# Side-chain changes in a minibinder against a sorbose phosphotransferase IIB component

The target was the bacterial sorbose-specific phosphotransferase enzyme IIB component.

Target sequence: MSIVLVRIDNRLIHGQVLEAWVPAVRANCIVVANDQAASAPFQRMLMEAAVPKGIKVLIGSVAESSALLSTGELDDFRVLLLYATSEDALRGLRSGAPFHELNLGNMHAGAGKQKLSCTIALDPEDIGNLQQLEADGVRIMSQCIPSDRERPWKNLLPLSDG

Starting binder sequence: MLSKEERYELLRKRFEKELNKYQPEGIPGDLQYVYYEFSDEENEYYYPLIMYEFLKEHKEYFEKRYPRMYRKIMKYLEEWEKEQQ

The predicted pose of the binder on its target:
Amino acid sequence: MSIVLVRIDNRLIHGQVLEAWVPAVRANCIVVANDQAASAPFQRMLMEAAVPKGIKVLIGSVAESSALLSTGELDDFRVLLLYATSEDALRGLRSGAPFHELNLGNMHAGAGKQKLSCTIALDPEDIGNLQQLEADGVRIMSQCIPSDRERPWKNLLPLSDG
Amino acid sequence: MLSKEERYELLRKRFEKELNKYQPEGIPGDLQYVYYEFSDEENEYYYPLIMYEFLKEHKEYFEKRYPRMYRKIMKYLEEWEKEQQ
């Protein structure tokens, strides 16, 4: 088993990931699947510099990361896979990333008013992407911090009247 | 119209404002997030410069709390600065 967590987090690598999620899932490798970050040498360097010694960090495009994860080269690692958006996660799955569970973390800039945990705001494009991921066999749960209970992602959806 | 100095100050204030949203727990990773959120072709020069000046101004803090990260980032930025000459 290579992938121990797949998370959507619009901040990608940040303090909560490094100090909470990495220890909680005992990750020793972080894969950032993001086209913009992969093509931005300064941003890549900043993310690489933030990761503690002893944790492997791999930053690539969505497609490159899926290809790498499909090869089995990382099978000896405990991989934490990060996507910035629901669209990237769907592209990652359809490019061959071998996951069947997805954790929703921080989504959308409108969530910037947080106190202790992430805020998840879904627009219609997100809902469509998450529905397609589910149709492709992915179990989708929301959990902002490791101490929270996992909840089915559809608990985030408004009531039909509401 | 903004001068280069006025543009620097505007972007520096935005950088610090955005970064403060994630302090103190977010600093190592959130440096890249703040850069990602507002960098573009027009501002490509200013954002590495802002990061460089910010880290120099807070050298004691970063060297004490994040020494390995500080050394890696500053090595990169010193090389970047030479290339701007």
């Amino acid at each position: 088993m290579s992938i121990v967590l797949v998370r959507i987090d619009n901040r990608l690598i940040h303090g909560q990931v490094l100090e909470a999620w990495v220890p909680a899932v005992r990750a020793n490798c972080i894969v950032v699947a993001n086209d913009q970050a992969a093509s931005a040498p300064f941003q890549r360097m900043l993310m690489e510099a933030a990761v503690p010694k002893g944790i492997k960090v791999l930053i690539g495009s969505v497609a490159e990361s899926s290809a790498l994860l499909s090869t089995g080269e990382l099978d000896d690692f405990r991989v934490l896979l990060l996507y910035a958006t629901s669209e990237d996660a769907l592209r990652g799955l359809r490019s061959g990333a071998p996951f069947h569970e997805l954790n929703l973390g921080n989504m959308h800039a409108g969530a910037g008013k947080q106190k202790l945990s992430c805020t998840i705001a879904l627009d219609p494009e997100d809902i469509g992407n998450l529905q397609q991921l589910e149709a492709d066999g992915v179990r989708i749960m929301s959990q902002c911090i490791p101490s929270d209970r996992e909840r089915p992602w559809k608990n985030l959806l408004p009531l039909s009247d509401g | 119209m903004l001068s280069k100095e006025e543009r620097y100050e505007l972007l520096r204030k935005r950088f610090e404002k955005e970064l403060n949203k994630y302090q103190p727990e977010g600093i190592p990773g959130d440096l890249q997030y703040v850069y990602y959120e507002f960098s573009d072709e027009e501002n490509e020069y200013y954002y590495p410069l802002i990061m460089y000046e910010f880290l120099k101004e807070h050298k004691e803090y970063f060297e004490k709390r994040y020494p390995r990260m500080y050394r890696k980032i500053m090595k990169y930025l010193e090389e970047w600065e030479k290339e701007q000459q």

All structures and effects on binding described here were predicted by computation, and none was measured.

## Trial 1: Y35T + I73L

Introduced into the binder, Y35T + I73L compromised the predicted affinity. The binder's Tyr35, in helix 2, had rested against target Phe42 and Gln43, whereas the smaller threonine only hydrogen-bonded to Gln43. In helix 4, Leu73 met the same target residues as Ile73: Met45, Leu46 and Ala49. Lost aromatic packing may explain the decline, although the changes were not tested separately. The starting binder remained the working design.

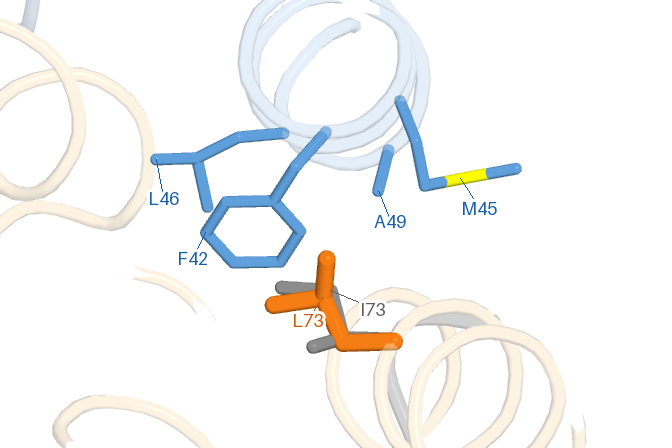
I73L is shown beside target Phe42, Met45, Leu46 and Ala49, with the old side chain gray, the new one orange and target residues blue. Throughout, dashed lines are the polar contacts of just the one model drawn; only those that persist from model to model count as bonds in the text.

## Trial 2: Y33R + L77V

For mutant Y33R + L77V, modelled target binding was greatly diminished, and the pair was dropped. The binder's Tyr33, in helix 2, had lain against target Asn10 and Arg11, and its Leu77, in helix 4, against Phe42. The variant could not be placed reliably on the target. Charge repulsion from Arg11 or the shorter reach of valine could have contributed.

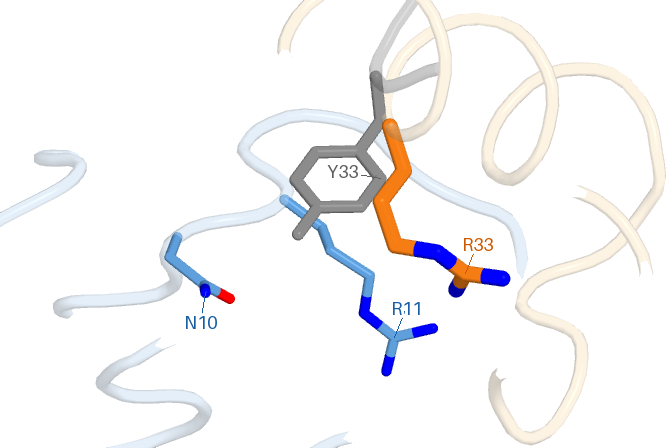
Y33R is shown near target Asn10 and Arg11, with the variant laid onto the earlier design's pose.

## Trial 3: R68K

The binder bearing R68K was predicted to underperform the working design by a wide margin and was set aside. Arg68, in binder helix 4, had hydrogen-bonded to the backbone of target Val51 and leaned on Lys53. With lysine, no dependable binding arrangement emerged. Positive charge alone evidently did not suffice, perhaps because lysine lacks the reach and hydrogen-bonding geometry of the guanidinium group.

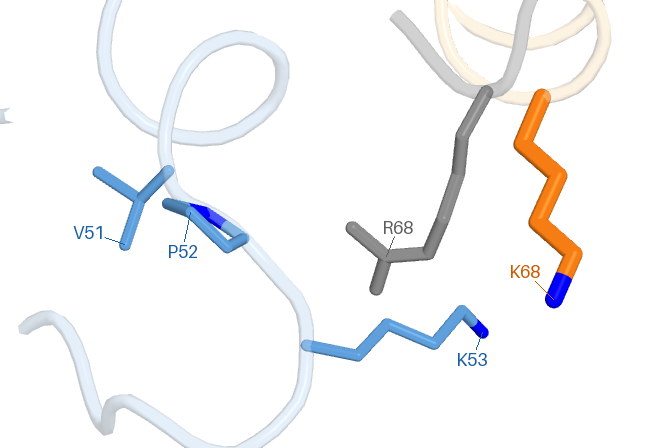
R68K is shown with target Val51, Pro52 and Lys53.

## Trial 4: Q32H

Introducing Q32H improved the computed affinity. The binder's Gln32, in helix 2, had formed hydrogen bonds to target Gln43 and the backbone of Arg11 and Ile13, while touching Leu46 and Met47. Histidine kept all of these and added packing against Leu12 and Gln43. Its flat, polar ring probably filled this partly polar, partly hydrophobic site more fully. The variant became the working design.

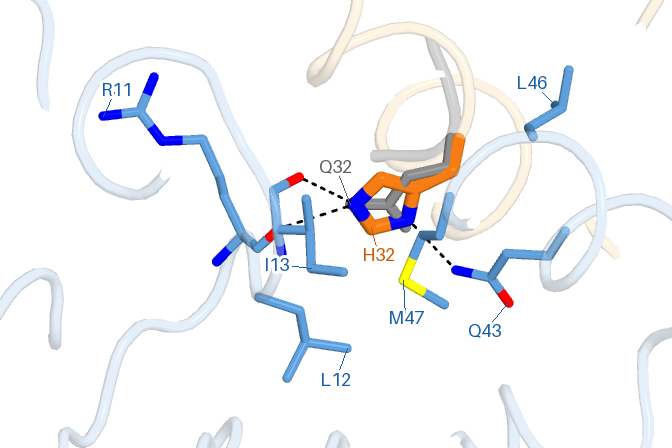
Q32H is shown among target Arg11, Leu12, Ile13, Gln43, Leu46 and Met47.

## Trial 5: K21V + R68E

In mutant K21V + R68E, predicted binding was diminished, so neither change was kept. The binder's Lys21, in helix 1, had only grazed target Lys113, and valine made no lasting contact. Glu68 gave up arginine's contacts with target Val51 and Lys53, as expected in part of a carboxylate unable to donate a hydrogen bond. New contacts from binder Tyr22 to target Arg11, and from Ile27 to Gly15 and Glu19, did not compensate. The contacts left unexplained why this pair cost less than R68K.

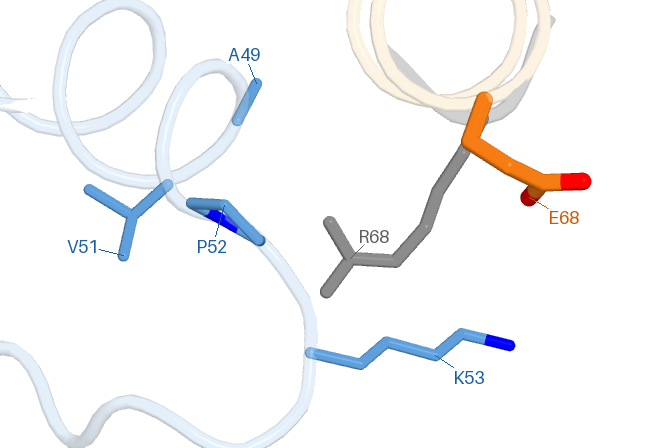
R68E is shown near target Ala49, Val51, Pro52 and Lys53.

## Trial 6: Y33L + Y47F

The binder bearing Y33L + Y47F far outperformed the working design in the predictions and took its place. Leu33 lay against target Arg11, as tyrosine had. In binder helix 3, Tyr47 had scarcely reached target Phe42, but phenylalanine settled against both Phe42 and Leu46. Binder Asp30 also gained a hydrogen bond to the backbone of target Gly15, while Tyr22 left Arg11. Removing a hydroxyl plausibly suited the ring to its nonpolar neighbors, but the gain belonged to the pair.

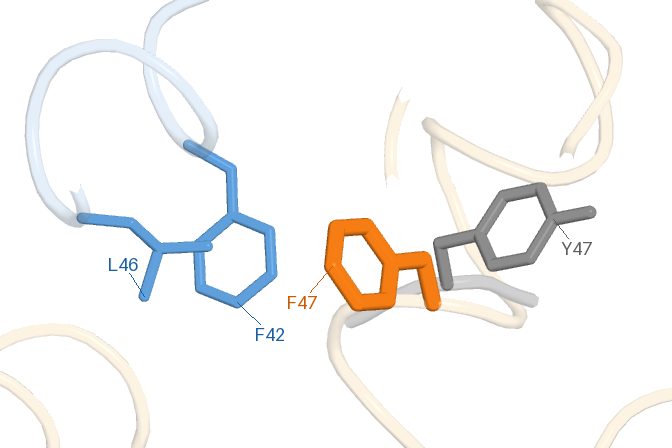
Y47F is shown with target Phe42 and Leu46.

## Trial 7: H32R + Y35D

Introduced together, H32R + Y35D severely compromised the modelled affinity and were discarded. The binder shifted on the target. Arg32 formed a salt bridge with target Glu19 in place of histidine's hydrogen bonds and packing. Tyr35 had by now been resting on target Gln36, Ala40 and Gln43, whereas aspartate merely brushed Arg11. Binder Asp30, Tyr36 and Arg68 also lost contacts. The salt bridge was apparently a poor exchange for the original fit.

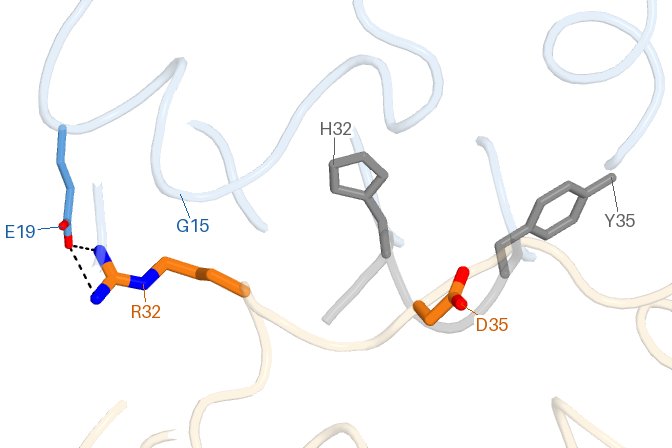
H32R + Y35D is shown with target Gly15 and Glu19, with the old binder laid onto the new pose.

## Trial 8: Y76F

Mutant Y76F showed diminished binding in the model and was not retained. The binder's Tyr76, in helix 4, had packed against target Phe42 and Met45. Phenylalanine kept both and also reached Pro41, so the contacts did not account for the decline. The same substitution that had formed part of a gain at position 47 did not transfer to this site.

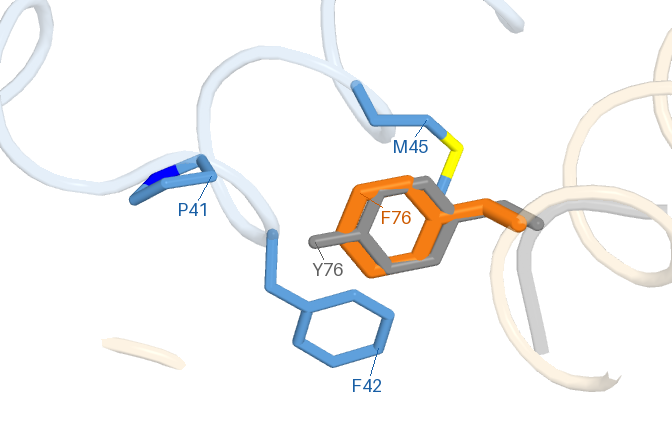
Y76F is shown beside target Pro41, Phe42 and Met45.

## Trial 9: H32L + K72M

The binder bearing H32L + K72M was predicted to fall far short of the working design, which stayed unchanged. Leu32 touched target Ile13, Leu46 and Met47 but could make none of histidine's hydrogen bonds. In helix 4, Met72 retained lysine's contact with target Ala49 and added Glu48, while binder Phe47 lost Leu46. Leaving the target's polar groups without their partner at position 32 was a likely cost, though it was not isolated.

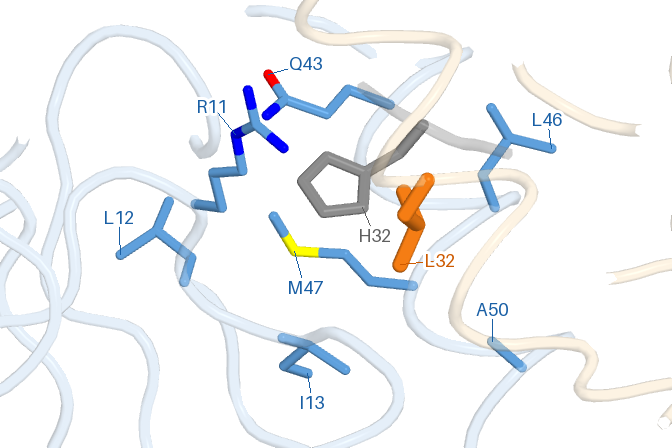
H32L is shown among target Arg11, Leu12, Ile13, Gln43, Leu46, Met47 and Ala50.

## Trial 10: I73V + L77M

Introducing I73V + L77M sharply reduced the expected affinity, and the pair was rejected. The shorter Val73 kept target Met45 and met Phe42, but lost Leu46 and Ala49. Met77 hardly touched Phe42, against which leucine had packed. Binder His32 also lost its hydrogen bonds to target Arg11 and Gln43, suggesting that altered packing in helix 4 could disturb the polar site held by helix 2.

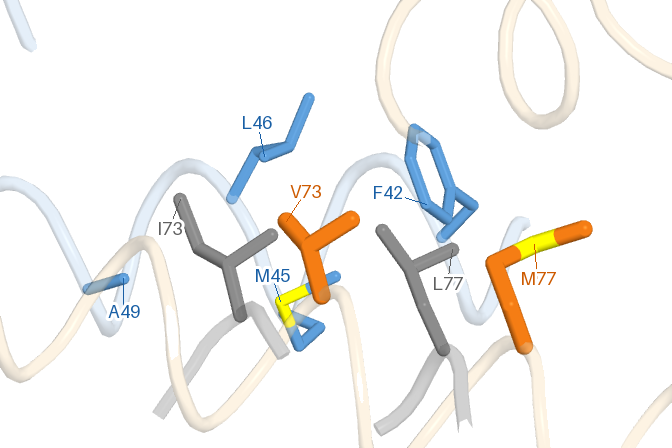
I73V + L77M is shown with target Phe42, Met45, Leu46 and Ala49.

## Trial 11: P28W + P48E

For mutant P28W + P48E, computed binding was greatly diminished, and both prolines stayed. The binder's Pro28, in helix 2, had lightly touched target Ala50, and tryptophan found no stable partner. In helix 3, Glu48 contacted target Phe42 as proline had. The contacts explained little, but a carboxylate beside a nonpolar ring, or the loss of proline's backbone constraint, may have been unfavorable.

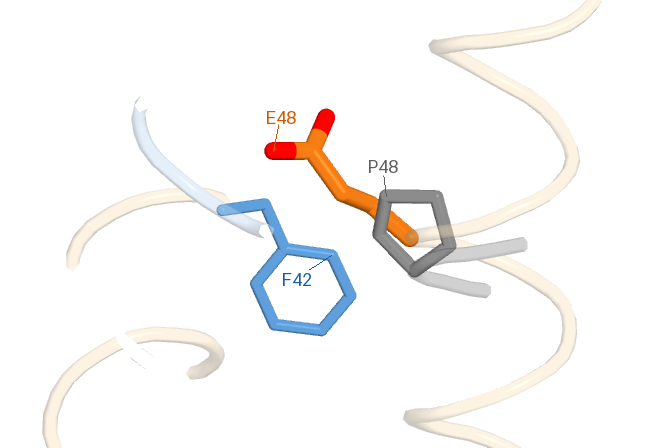
P48E is shown beside target Phe42.

## Trial 12: P48K

The binder bearing P48K markedly underperformed the working design in the model and was not carried forward. Lysine still touched target Phe42, but binder Met51 lost its contact with that ring, and Tyr36 lost a hydrogen bond to target Gln43. Together with the glutamate variant, this suggested that the site preferred compact, nonpolar proline to a longer side chain of either charge.

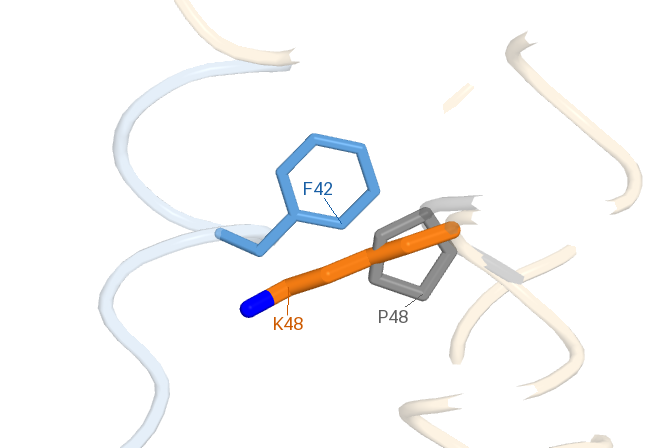
P48K is shown beside target Phe42.

## Trial 13: L31I

Introduced alone, L31I compromised the predicted affinity and was dropped. The binder's Leu31, in helix 2, had only skimmed target Leu46. Isoleucine packed against it, and binder Asp30 gained a contact with target His14. These additions did not explain the result, though branching close to the backbone may have suited the helix less well.

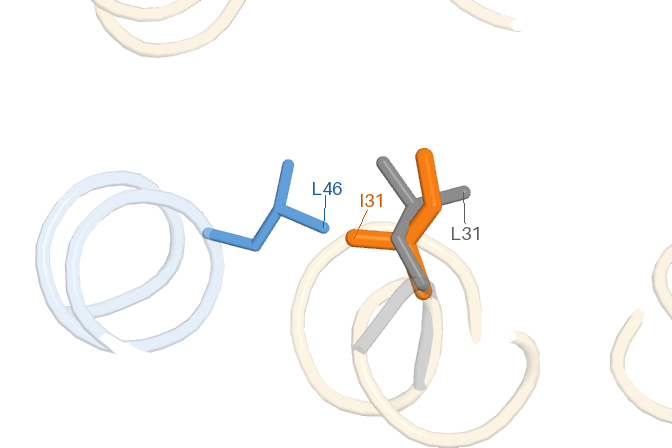
L31I is shown next to target Leu46.

## Trial 14: P48W + I73M

In mutant P48W + I73M, modelled binding was drastically diminished, and the working design stood. Binder Pro48 and Ile73 had between them covered target Phe42, Met45, Leu46 and Ala49, but no trustworthy pose was found for the variant. Tryptophan's bulk may have crowded Phe42, consistent with a need for compactness at position 48, although methionine could have shared the blame.

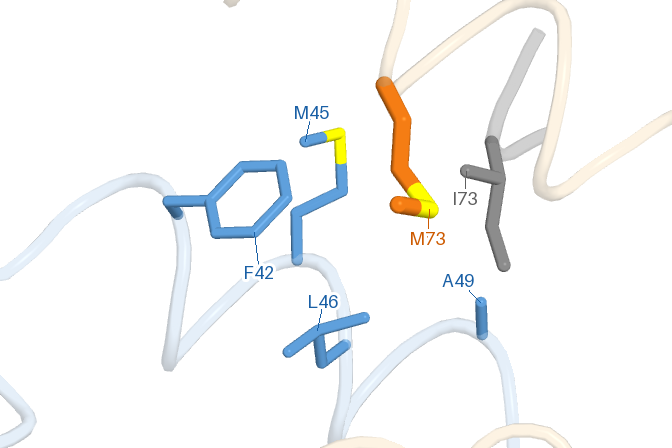
I73M is shown with target Phe42, Met45, Leu46 and Ala49.

## Trial 15: L31F + M69Q

The binder bearing L31F + M69Q was predicted to underperform the working design and was passed over. Phe31 pressed more closely on target Leu46 than leucine had. In helix 4, Gln69 kept methionine's contact with target Ala49 and added Ala50. A polar amide may have matched these methyl groups poorly, but the contacts gave no clear cause. As with L31I, closer packing at position 31 came with no predicted gain.

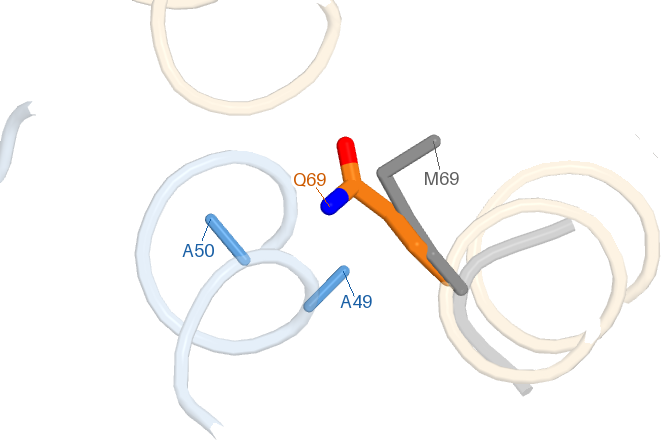
M69Q is shown near target Ala49 and Ala50.

## Trial 16: I73W + Y76W

Introducing I73W + Y76W lowered the computed affinity, and neither change was adopted. Of isoleucine's partners on the target, Trp73 kept only Met45. Trp76 added Pro41 to tyrosine's contacts with Phe42 and Met45. Binder Phe47 lost target Leu46, and Asp30 lost its hydrogen bond to Gly15. The larger rings probably altered how the binder sat against the target helix.

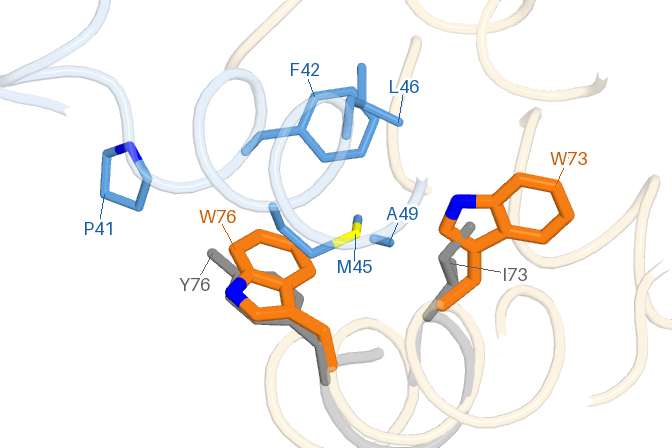
I73W + Y76W is shown with target Pro41, Phe42, Met45, Leu46 and Ala49.

## The final design

The best design carried Q32H + Y33L + Y47F. It was predicted to bind far better than the starting binder, with a confidently modelled interface.

Final binder sequence: MLSKEERYELLRKRFEKELNKYQPEGIPGDLHLVYYEFSDEENEYYFPLIMYEFLKEHKEYFEKRYPRMYRKIMKYLEEWEKEQQ

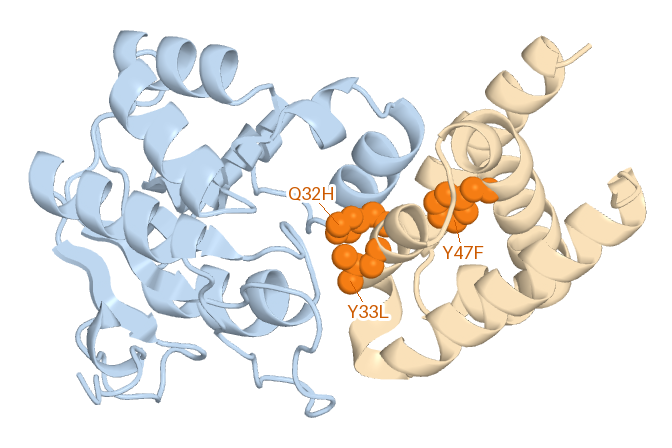
The whole final complex is shown with the target pale blue, the binder pale orange and the side chains that differ from the start as orange spheres.

## What the predictions favored for this target

The predictions favored close, largely nonpolar packing over target Phe42, Met45, Leu46 and Ala49. Binder Phe47, Pro48, Met51, Met69, Ile73, Tyr76 and Leu77 supplied most of it. Compact proline was preferred at position 48 and tyrosine over phenylalanine at 76. Every variant replacing Ile73 fared worse, though each carried a second change.

Around this patch, the model favored specific hydrogen bonds. Histidine at binder position 32 both packed and bonded to target Gln43 and the backbone of Arg11 and Ile13. Arginine at 68 reached the backbone of Val51, while Asp30 bonded to Gly15 and Tyr36 to Gln43. Binder Tyr35 provided an aromatic face beside Gln43, and Leu33, introduced with Phe47, lay along Arg11.

The predictions argued against charge or bulk at position 48, giving up the hydrogen bonds at 32 or 68, and shrinking Tyr35, although several of these lessons rested on paired changes. Extra contact was not enough in itself, since L31I and Y76F each added packing and still weakened predicted binding.